User: The target is a thioredoxin from a flowering plant. What site does the starting minibinder cover?

Target: MSSEEGQVIGCHSVEQWTEQFQKGVGLNKLVVVDFTASWCGPCRVIAPIFAEIAKMATHVIFLKVDVDELKTVAEEWKVNAMPTFVFLKDGKEVDRLVGAKKEDLQALVNKHATLTA

Starting binder: DEKRILKKLKKMYDRMNSSDYVTVEEMEEFKKVAREYLELKRENGEELDVDIDELVDIIREALEKL

Computed backbone of the complex, before any changes:
Amino acid sequence: MSSEEGQVIGCHSVEQWTEQFQKGVGLNKLVVVDFTASWCGPCRVIAPIFAEIAKMATHVIFLKVDVDELKTVAEEWKVNAMPTFVFLKDGKEVDRLVGAKKEDLQALVNKHATLTA
Amino acid sequence: DEKRILKKLKKMYDRMNSSDYVTVEEMEEFKKVAREYLELKRENGEELDVDIDELVDIIREALEKL
């Protein structure tokens, strides 16, 4: 079993981001991206919840992108508030959640993780 | 002066923490005012040689003690 399963993967370069994005497409897995920032209070509040969800949904790729570190990626996905959770299937956005909404986050992960190719 | 800017930062910080999200515009404004605070501290002879991420953490901790 991969050591990356069950954890949130921080992308610190466009290359790392692209690798994980392509992995999601290649493995036909749901990818959930937490667009966050270090100074963002609500981001800090929901981060442990996101990590807990990742531990339970080991068949989903969970990514973290700091919008100040990877500005081009955040701009590509039109992120204008943090946290923003973008749900991807086959490289396409299928849903998004703006804000530290714990119950909604869990519900969307459950919704999209049960939808297989 | 220094206290006025700190009170402004506290209001901005509290507003950002009272919501479940923070906008890019709110982030940029907070960073701008935080940089003004740093500049005022330097003018008063205090040496603060920190990057923006360290500055934000320092301000957050100081405001949590108020």
């Amino acid at each position: 079993m991969s050591s990356e399963e069950g954890q949130v993967i921080g992308c610190h370069s466009v290359e790392q981001w692209t690798e994980q994005f392509q992995k999601g497409v290649g493995l036909n897995k749901l990818v959930v991206v937490d667009f966050t920032a270090s100074w963002c209070g609500p981001c800090r509040v929901i981060a442990p919840i996101f990590a807990e969800i990742a531990k339970m949904a080991t068949h989903v790729i969970f990514l973290k992108v700091d919008v100040d570190e990877l500005k081009t990626v955040a701009e590509e996905w039109k992120v204008n508030a943090m946290p923003t959770f973008v749900f991807l299937k086959d490289g396409k956005e299928v849903d998004r959640l703006v804000g530290a909404k714990k119950e909604d986050l869990q519900a969307l992960v459950n919704k999209h993780a049960t939808l297989t190719a | 002066d220094e206290k006025r800017i700190l009170k402004k930062l506290k209001k901005m910080y509290d507003r950002m923490n009272s919501s479940d999200y923070v906008t890019v515009e709110e982030m940029e404004e907070f960073k701008k005012v935080a940089r003004e605070y740093l500049e005022l501290k330097r003018e008063n002879g205090e040496e603060l040689d920190v990057d923006i991420d360290e500055l934000v953490d320092i301000i957050r901790e100081a405001l949590e003690k108020l």

Expert: It covers the target's Trp39, Cys40 and Pro42 and the loops around Met82 and Ala100. Binder Asp20, Val22 and Val24 make backbone hydrogen bonds with target Ala100, Met82 and Asn80, respectively. All structures and binding outcomes here are computed predictions, not assay measurements.

User: What does the binder mutant Asn17Asp/Tyr21Glu/Val56Ala do?

Expert: It ranks about level with the start, which remains the running best. In the binder's first loop, Tyr21 rests against target Ala81 and Val98, whereas Glu21 only grazes them. Position 17 stays marginal, and Ala56 keeps valine's contact with target Trp39.

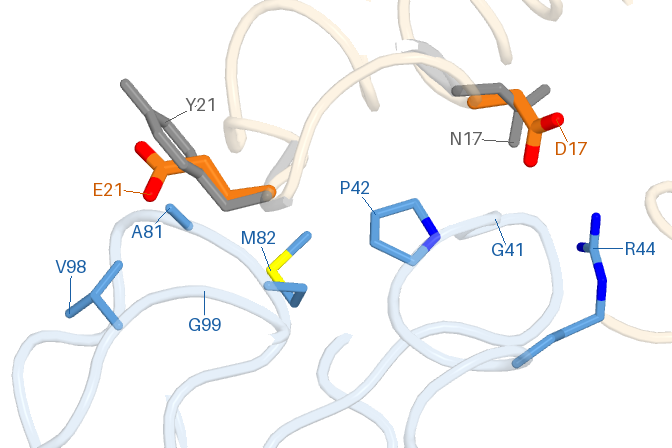
Tyr21Glu and Asn17Asp near target Gly41, Ala81 and Val98, with old side chains gray, new ones orange and target residues blue. Here and below, any dashes link polar atoms that lie close in one sampled model; the discussion ignores those that don't recur across predictions.

User: And just Asn17Asp/Val56Ala?

Expert: The prediction is essentially unchanged, so neither is kept. Asp17, in the first helix, skims target Gly41, and Ala56, in the third, still meets target Trp39. Valine's extra bulk seems to add little here.

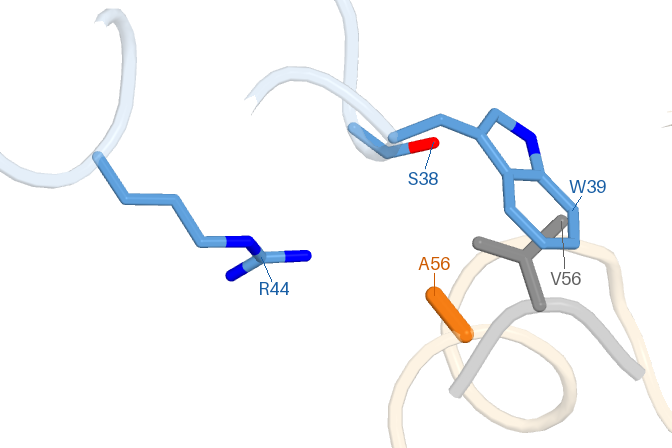
Val56Ala beside target Ser38, Trp39 and Arg44.

User: What about Tyr21Glu/Leu63Ile?

Expert: The pair is predicted to be tolerated, without a gain, and is not kept. Glu21 again gives up the ring's packing, apparently at little cost. Neither side chain at 63, in the third helix, steadily touches the target.

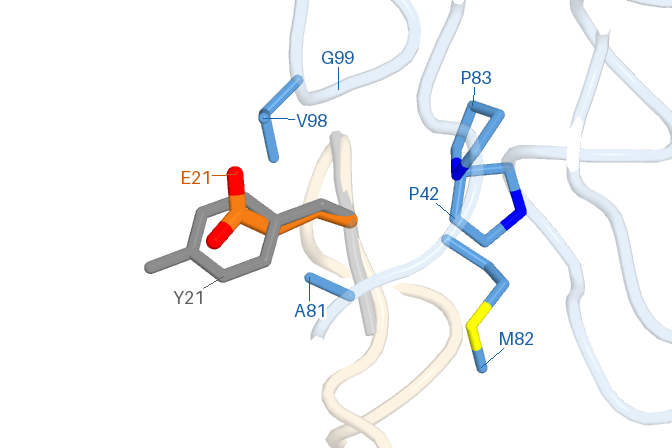
Tyr21Glu beside target Ala81, Val98 and Gly99.

User: How does Asn17Asp/Ile52Asp/Val56Ala fare?

Expert: It comes out about even, so the start stays. Positions 17 and 56 behave as before. Loop residue Ile52 has no steady target contact, while Asp52 brings a negative charge near target Asp68, with no evident penalty.

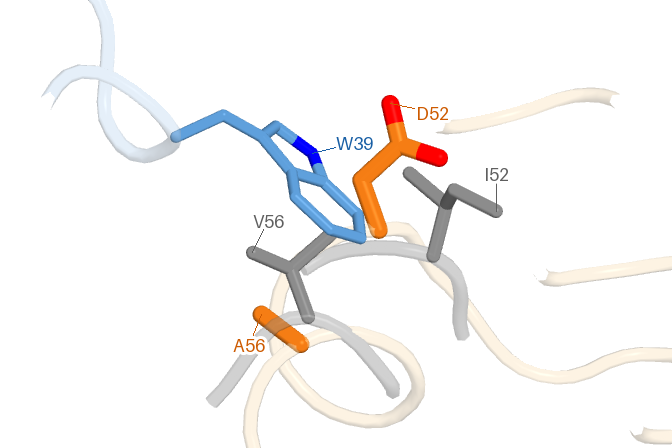
Val56Ala and Ile52Asp with target Trp39.

User: And Ile5Val/Val22Phe/Ile52Asp?

Expert: This mutant ranks far higher and becomes the running best, with all three mutations carried forward. In the first loop, Phe22 keeps valine's backbone bond to target Met82 and its packing against Cys40 and Pro42, but also reaches Trp39. That target tryptophan gains binder Met16 as a neighbor and a hydrogen bond from Tyr13 to its backbone, while losing Val56.

Val5 and Asp52 make no steady target contact. The likeliest explanation is that the larger ring fills out a nonpolar patch, though its effect is not isolated.

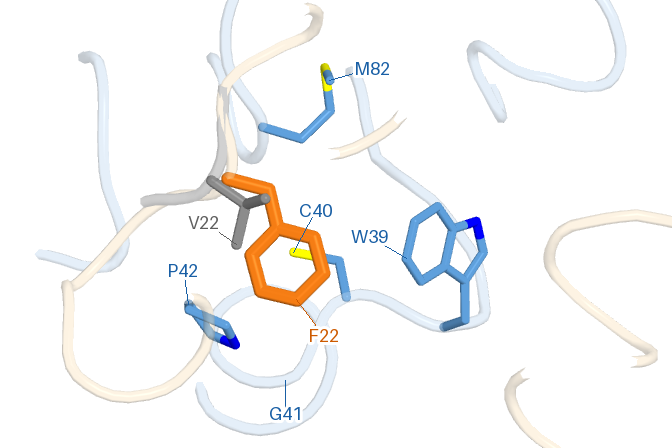
Val22Phe among target Trp39, Cys40, Pro42 and Met82.

User: What does Tyr21Glu/Phe22Val do to that design?

Expert: It is predicted to weaken binding greatly and is dropped. Val22 falls short of target Trp39, binder Tyr13 loses its bond there, and Glu21 loosens the contact with target Ala81, Val98 and Gly99. Since Tyr21Glu is tolerated in earlier mutants, the missing phenylalanine is the likelier cause.

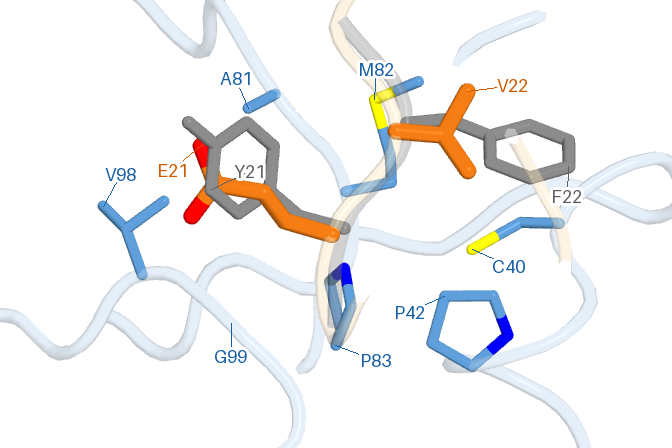
Phe22Val and Tyr21Glu near target Pro42, Met82 and Val98.

User: What about Asn17Asp/Ser18Ala/Phe22Val?

Expert: It comes out far behind in the prediction. Position 22 again loses target Trp39, and Asp17 lacks the hydrogen bond that Asn17 now makes to the backbone of target Gly41. Position 18 stays off the interface.

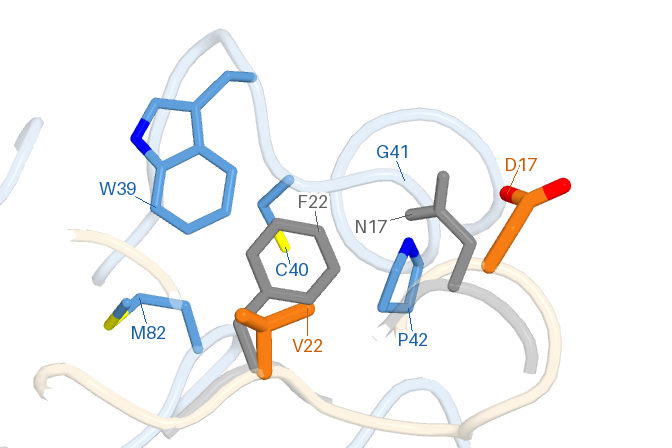
Phe22Val and Asn17Asp near target Trp39, Gly41 and Pro42.

User: And Asn17Asp/Ser19Thr/Asp20Ser?

Expert: The calculation strongly disfavors it. In the running best, Asn17 bonds to target Gly41, Ser19 brushes target Pro42, and Asp20 lies along target Gly99, Ala100 and Lys101. The mutant cannot be placed reliably, so there are no new contacts to explain the drop.

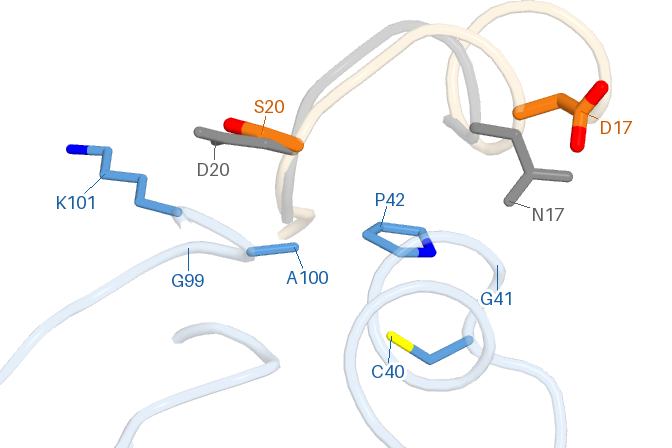
Asp20Ser and Asn17Asp with target Gly41, Ala100 and Lys101.

User: How does Glu61Gln/Lys65Ile do?

Expert: It is predicted to strengthen binding and becomes the running best, keeping both mutations. In the third helix, Glu61 has a hydrogen bond to target Ser38 and a salt bridge to Arg44. Gln61 hydrogen-bonds to both and also lies against target Trp39, where a neutral amide may sit more comfortably than a charge.

Ile65 gives up lysine's target contacts, including a salt bridge to Asp66, while binder Glu64 gains one to target Lys71. Either mutation could be responsible.

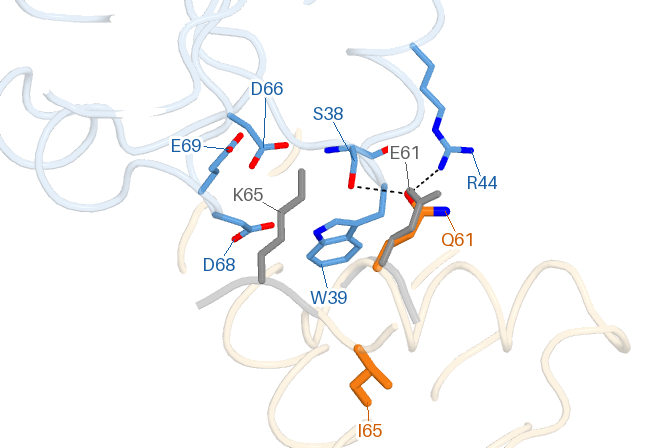
Glu61Gln and Lys65Ile with target Ser38, Trp39, Arg44 and Asp66.

User: What happens with Thr23His/Phe30Val?

Expert: It ranks far lower and is set aside. His23, like threonine, only skims target Asn80 and Ala81. Val30, in the second helix, still touches target Trp39, but binder Gln61 loses target Ser38 and binder Glu64 loses target Lys71. Removing the large ring may shift how the helices sit.

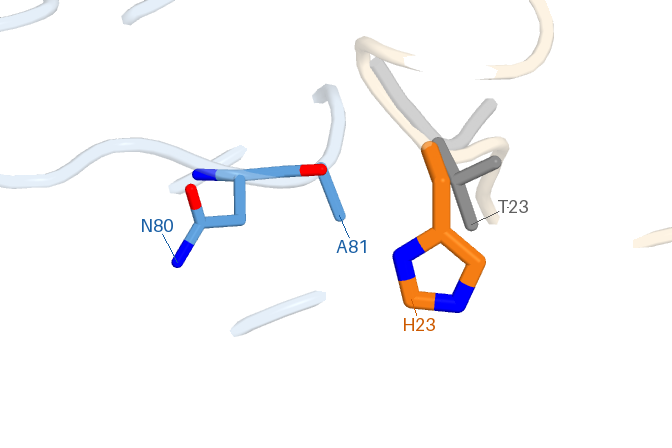
Thr23His beside target Asn80 and Ala81.

User: And Tyr13Asn/Val24Ala?

Expert: The pair is predicted to be very damaging. From the first helix, Tyr13 leans on target Trp39 and bonds to its backbone; the shorter Asn13 does neither. Ala24 preserves valine's contacts with target Asn80, which points to the tyrosine as the greater loss.

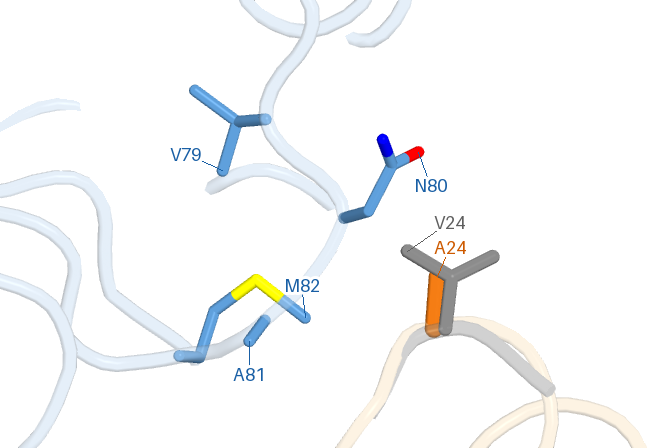
Val24Ala beside target Asn80 and Met82.

User: What about Phe22Ser/Phe30Met/Ile58Leu?

Expert: This one falls far behind in the prediction. Small, polar Ser22 keeps the backbone bond to target Met82 but none of the ring's packing. Met30 and Tyr13 lose target Trp39, though Leu58 still reaches it. Stripping away so much nonpolar contact probably explains the result.

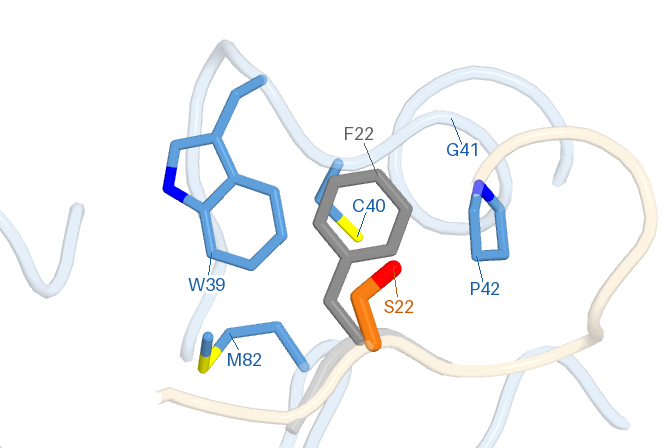
Phe22Ser among target Trp39, Cys40, Pro42 and Met82.

User: How does Ser19Val/Ile58Val compare?

Expert: It ranks much lower. The mutated residues' own contacts do not explain why: position 19 still grazes target Pro42, and 58 still meets target Trp39. However, binder Tyr13 and Asn17 lose their bonds to the target backbone, suggesting that the first helix shifts.

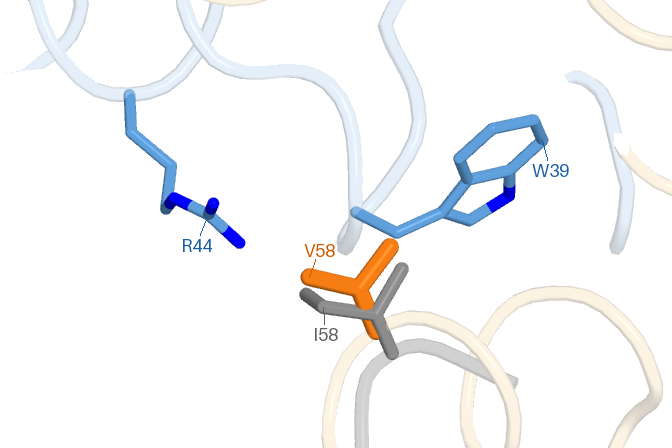
Ile58Val beside target Trp39 and Arg44.

User: And Asn17Leu/Phe22Tyr/Ala62Leu?

Expert: It is heavily disfavored by the calculation, which finds no trustworthy binding arrangement. Leucine cannot make Asn17's side-chain bond to target Gly41, and the other two mutations enlarge residues already touching target Trp39. Crowding is plausible, but no single mutation can be blamed.

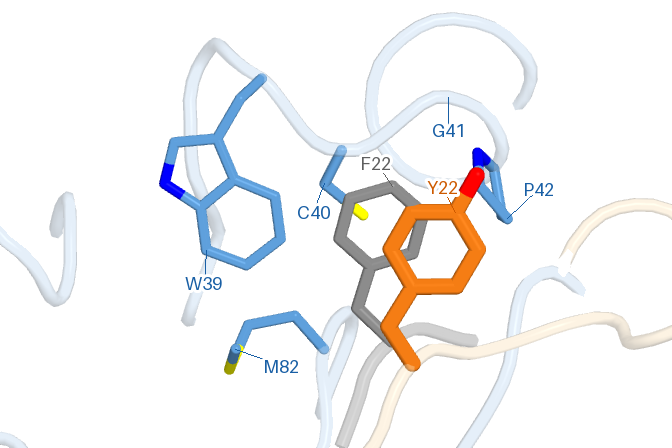
Phe22Tyr with target Trp39, Cys40 and Pro42.

User: What does Phe22Ile/Gln61Glu do?

Expert: It is predicted to weaken binding. Ile22 covers target Cys40 and Pro42 but misses Trp39, so being nonpolar may not be enough. Glu61 forms a salt bridge with target Arg44 but gives up glutamine's contacts with target Ser38 and Trp39.

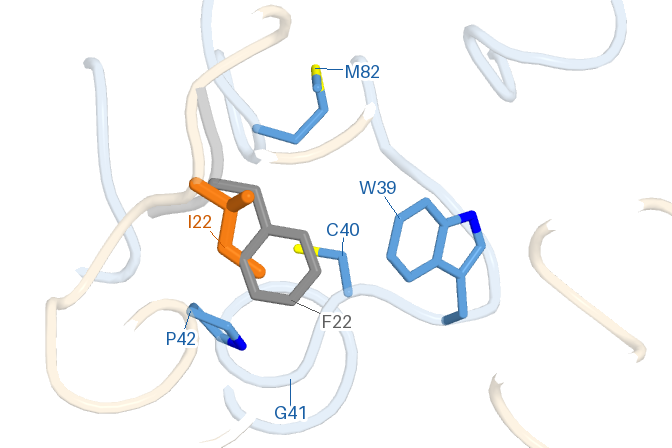
Phe22Ile among target Trp39, Cys40 and Pro42.

User: And Tyr21Glu/Phe22Val on the present running best?

Expert: It ranks lower, though by less than before. Val22 and Tyr13 no longer press against target Trp39, and Glu21 holds only target Ala81. The changes at 61 and 65 may cushion the loss.

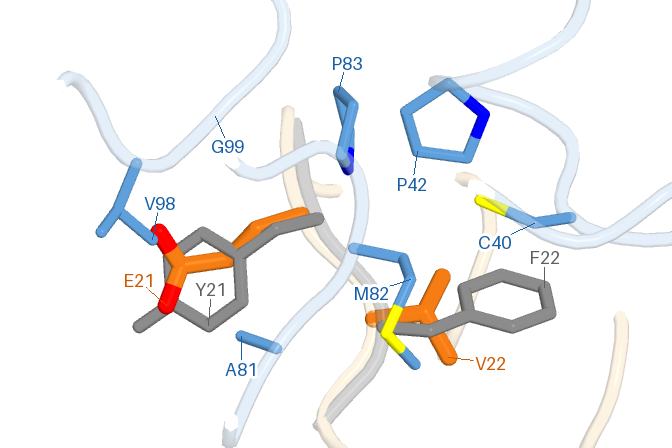
Phe22Val and Tyr21Glu near target Pro42, Ala81 and Met82.

User: What about Glu25Leu/Gln61Ile/Ala62Gly?

Expert: It is predicted to be severely damaging, and its placement is too uncertain to read contacts from. Glu25 only brushes target Asn80, whereas Gln61 and Ala62 both touch target Trp39. Isoleucine cannot supply glutamine's hydrogen bonds, and glycine may loosen the third helix.

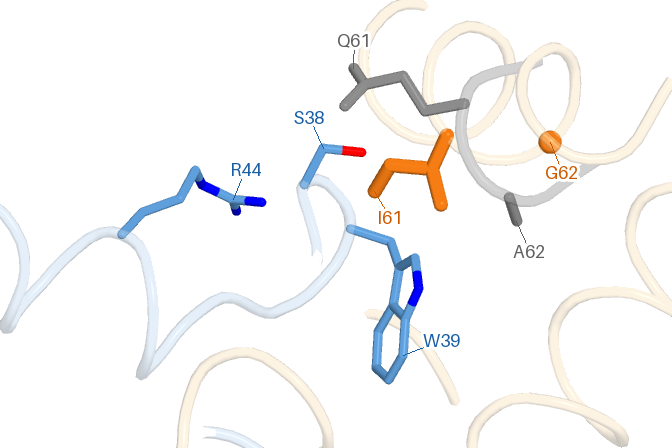
Gln61Ile and Ala62Gly with target Ser38, Trp39 and Arg44.

User: And Phe22Val/Glu64Lys?

Expert: It comes out behind in the prediction. Val22 once more misses target Trp39. Lys64 gives up the salt bridge to target Lys71 but settles against target Asp68, where replacing a like charge may partly compensate.

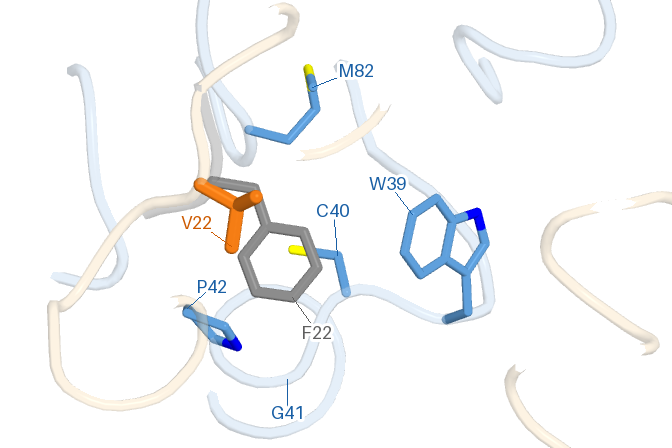
Phe22Val among target Trp39, Cys40 and Pro42.

User: Which design is best overall?

Expert: The one carrying Ile5Val/Val22Phe/Ile52Asp/Glu61Gln/Lys65Ile. It ranks far higher than the start, and its interface is predicted with confidence.

Final binder: DEKRVLKKLKKMYDRMNSSDYFTVEEMEEFKKVAREYLELKRENGEELDVDDDELVDIIRQALEIL

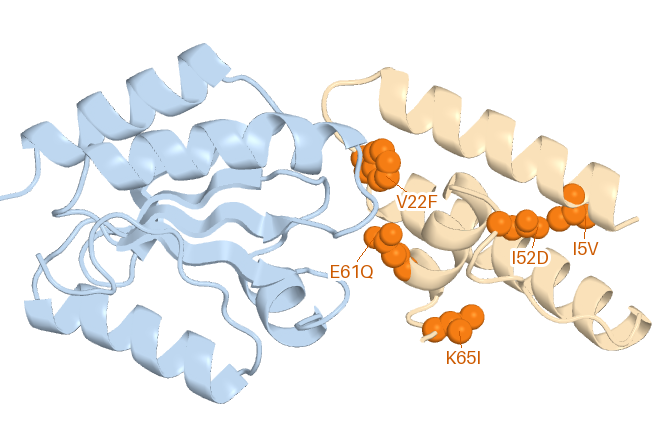
The final complex, with the target pale blue, the binder pale orange and side chains that differ from the start as orange spheres.

User: What does this target want from a binder?

Expert: The predictions favor enclosing target Trp39 in aromatic and other nonpolar side chains. Binder Phe22 has the best support: it spans target Trp39, Cys40 and Pro42, and every mutant replacing it ranks lower, although each carries other mutations too. Binder Tyr13, Met16, Met27, Phe30, Ile58 and a small Ala62 line the rest of the enclosure.

Around it, the favored design pairs the backbone of binder positions 20, 22 and 24 with target Ala100, Met82 and Asn80. Neutral amides add hydrogen bonds, Asn17 to target Gly41 and Gln61 to target Ser38 and Arg44. Binder Lys31 and Glu64 complement the charges of target Asp68 and Lys71.

Binder positions 21, 56 and 63 look permissive, at least in the starting design. The predictions argue against small or aliphatic residues at 22, shrinking 13, 30 or 58, and combinations that add bulk at 22 and 62 or remove the hydrogen-bonding groups at 17 and 61.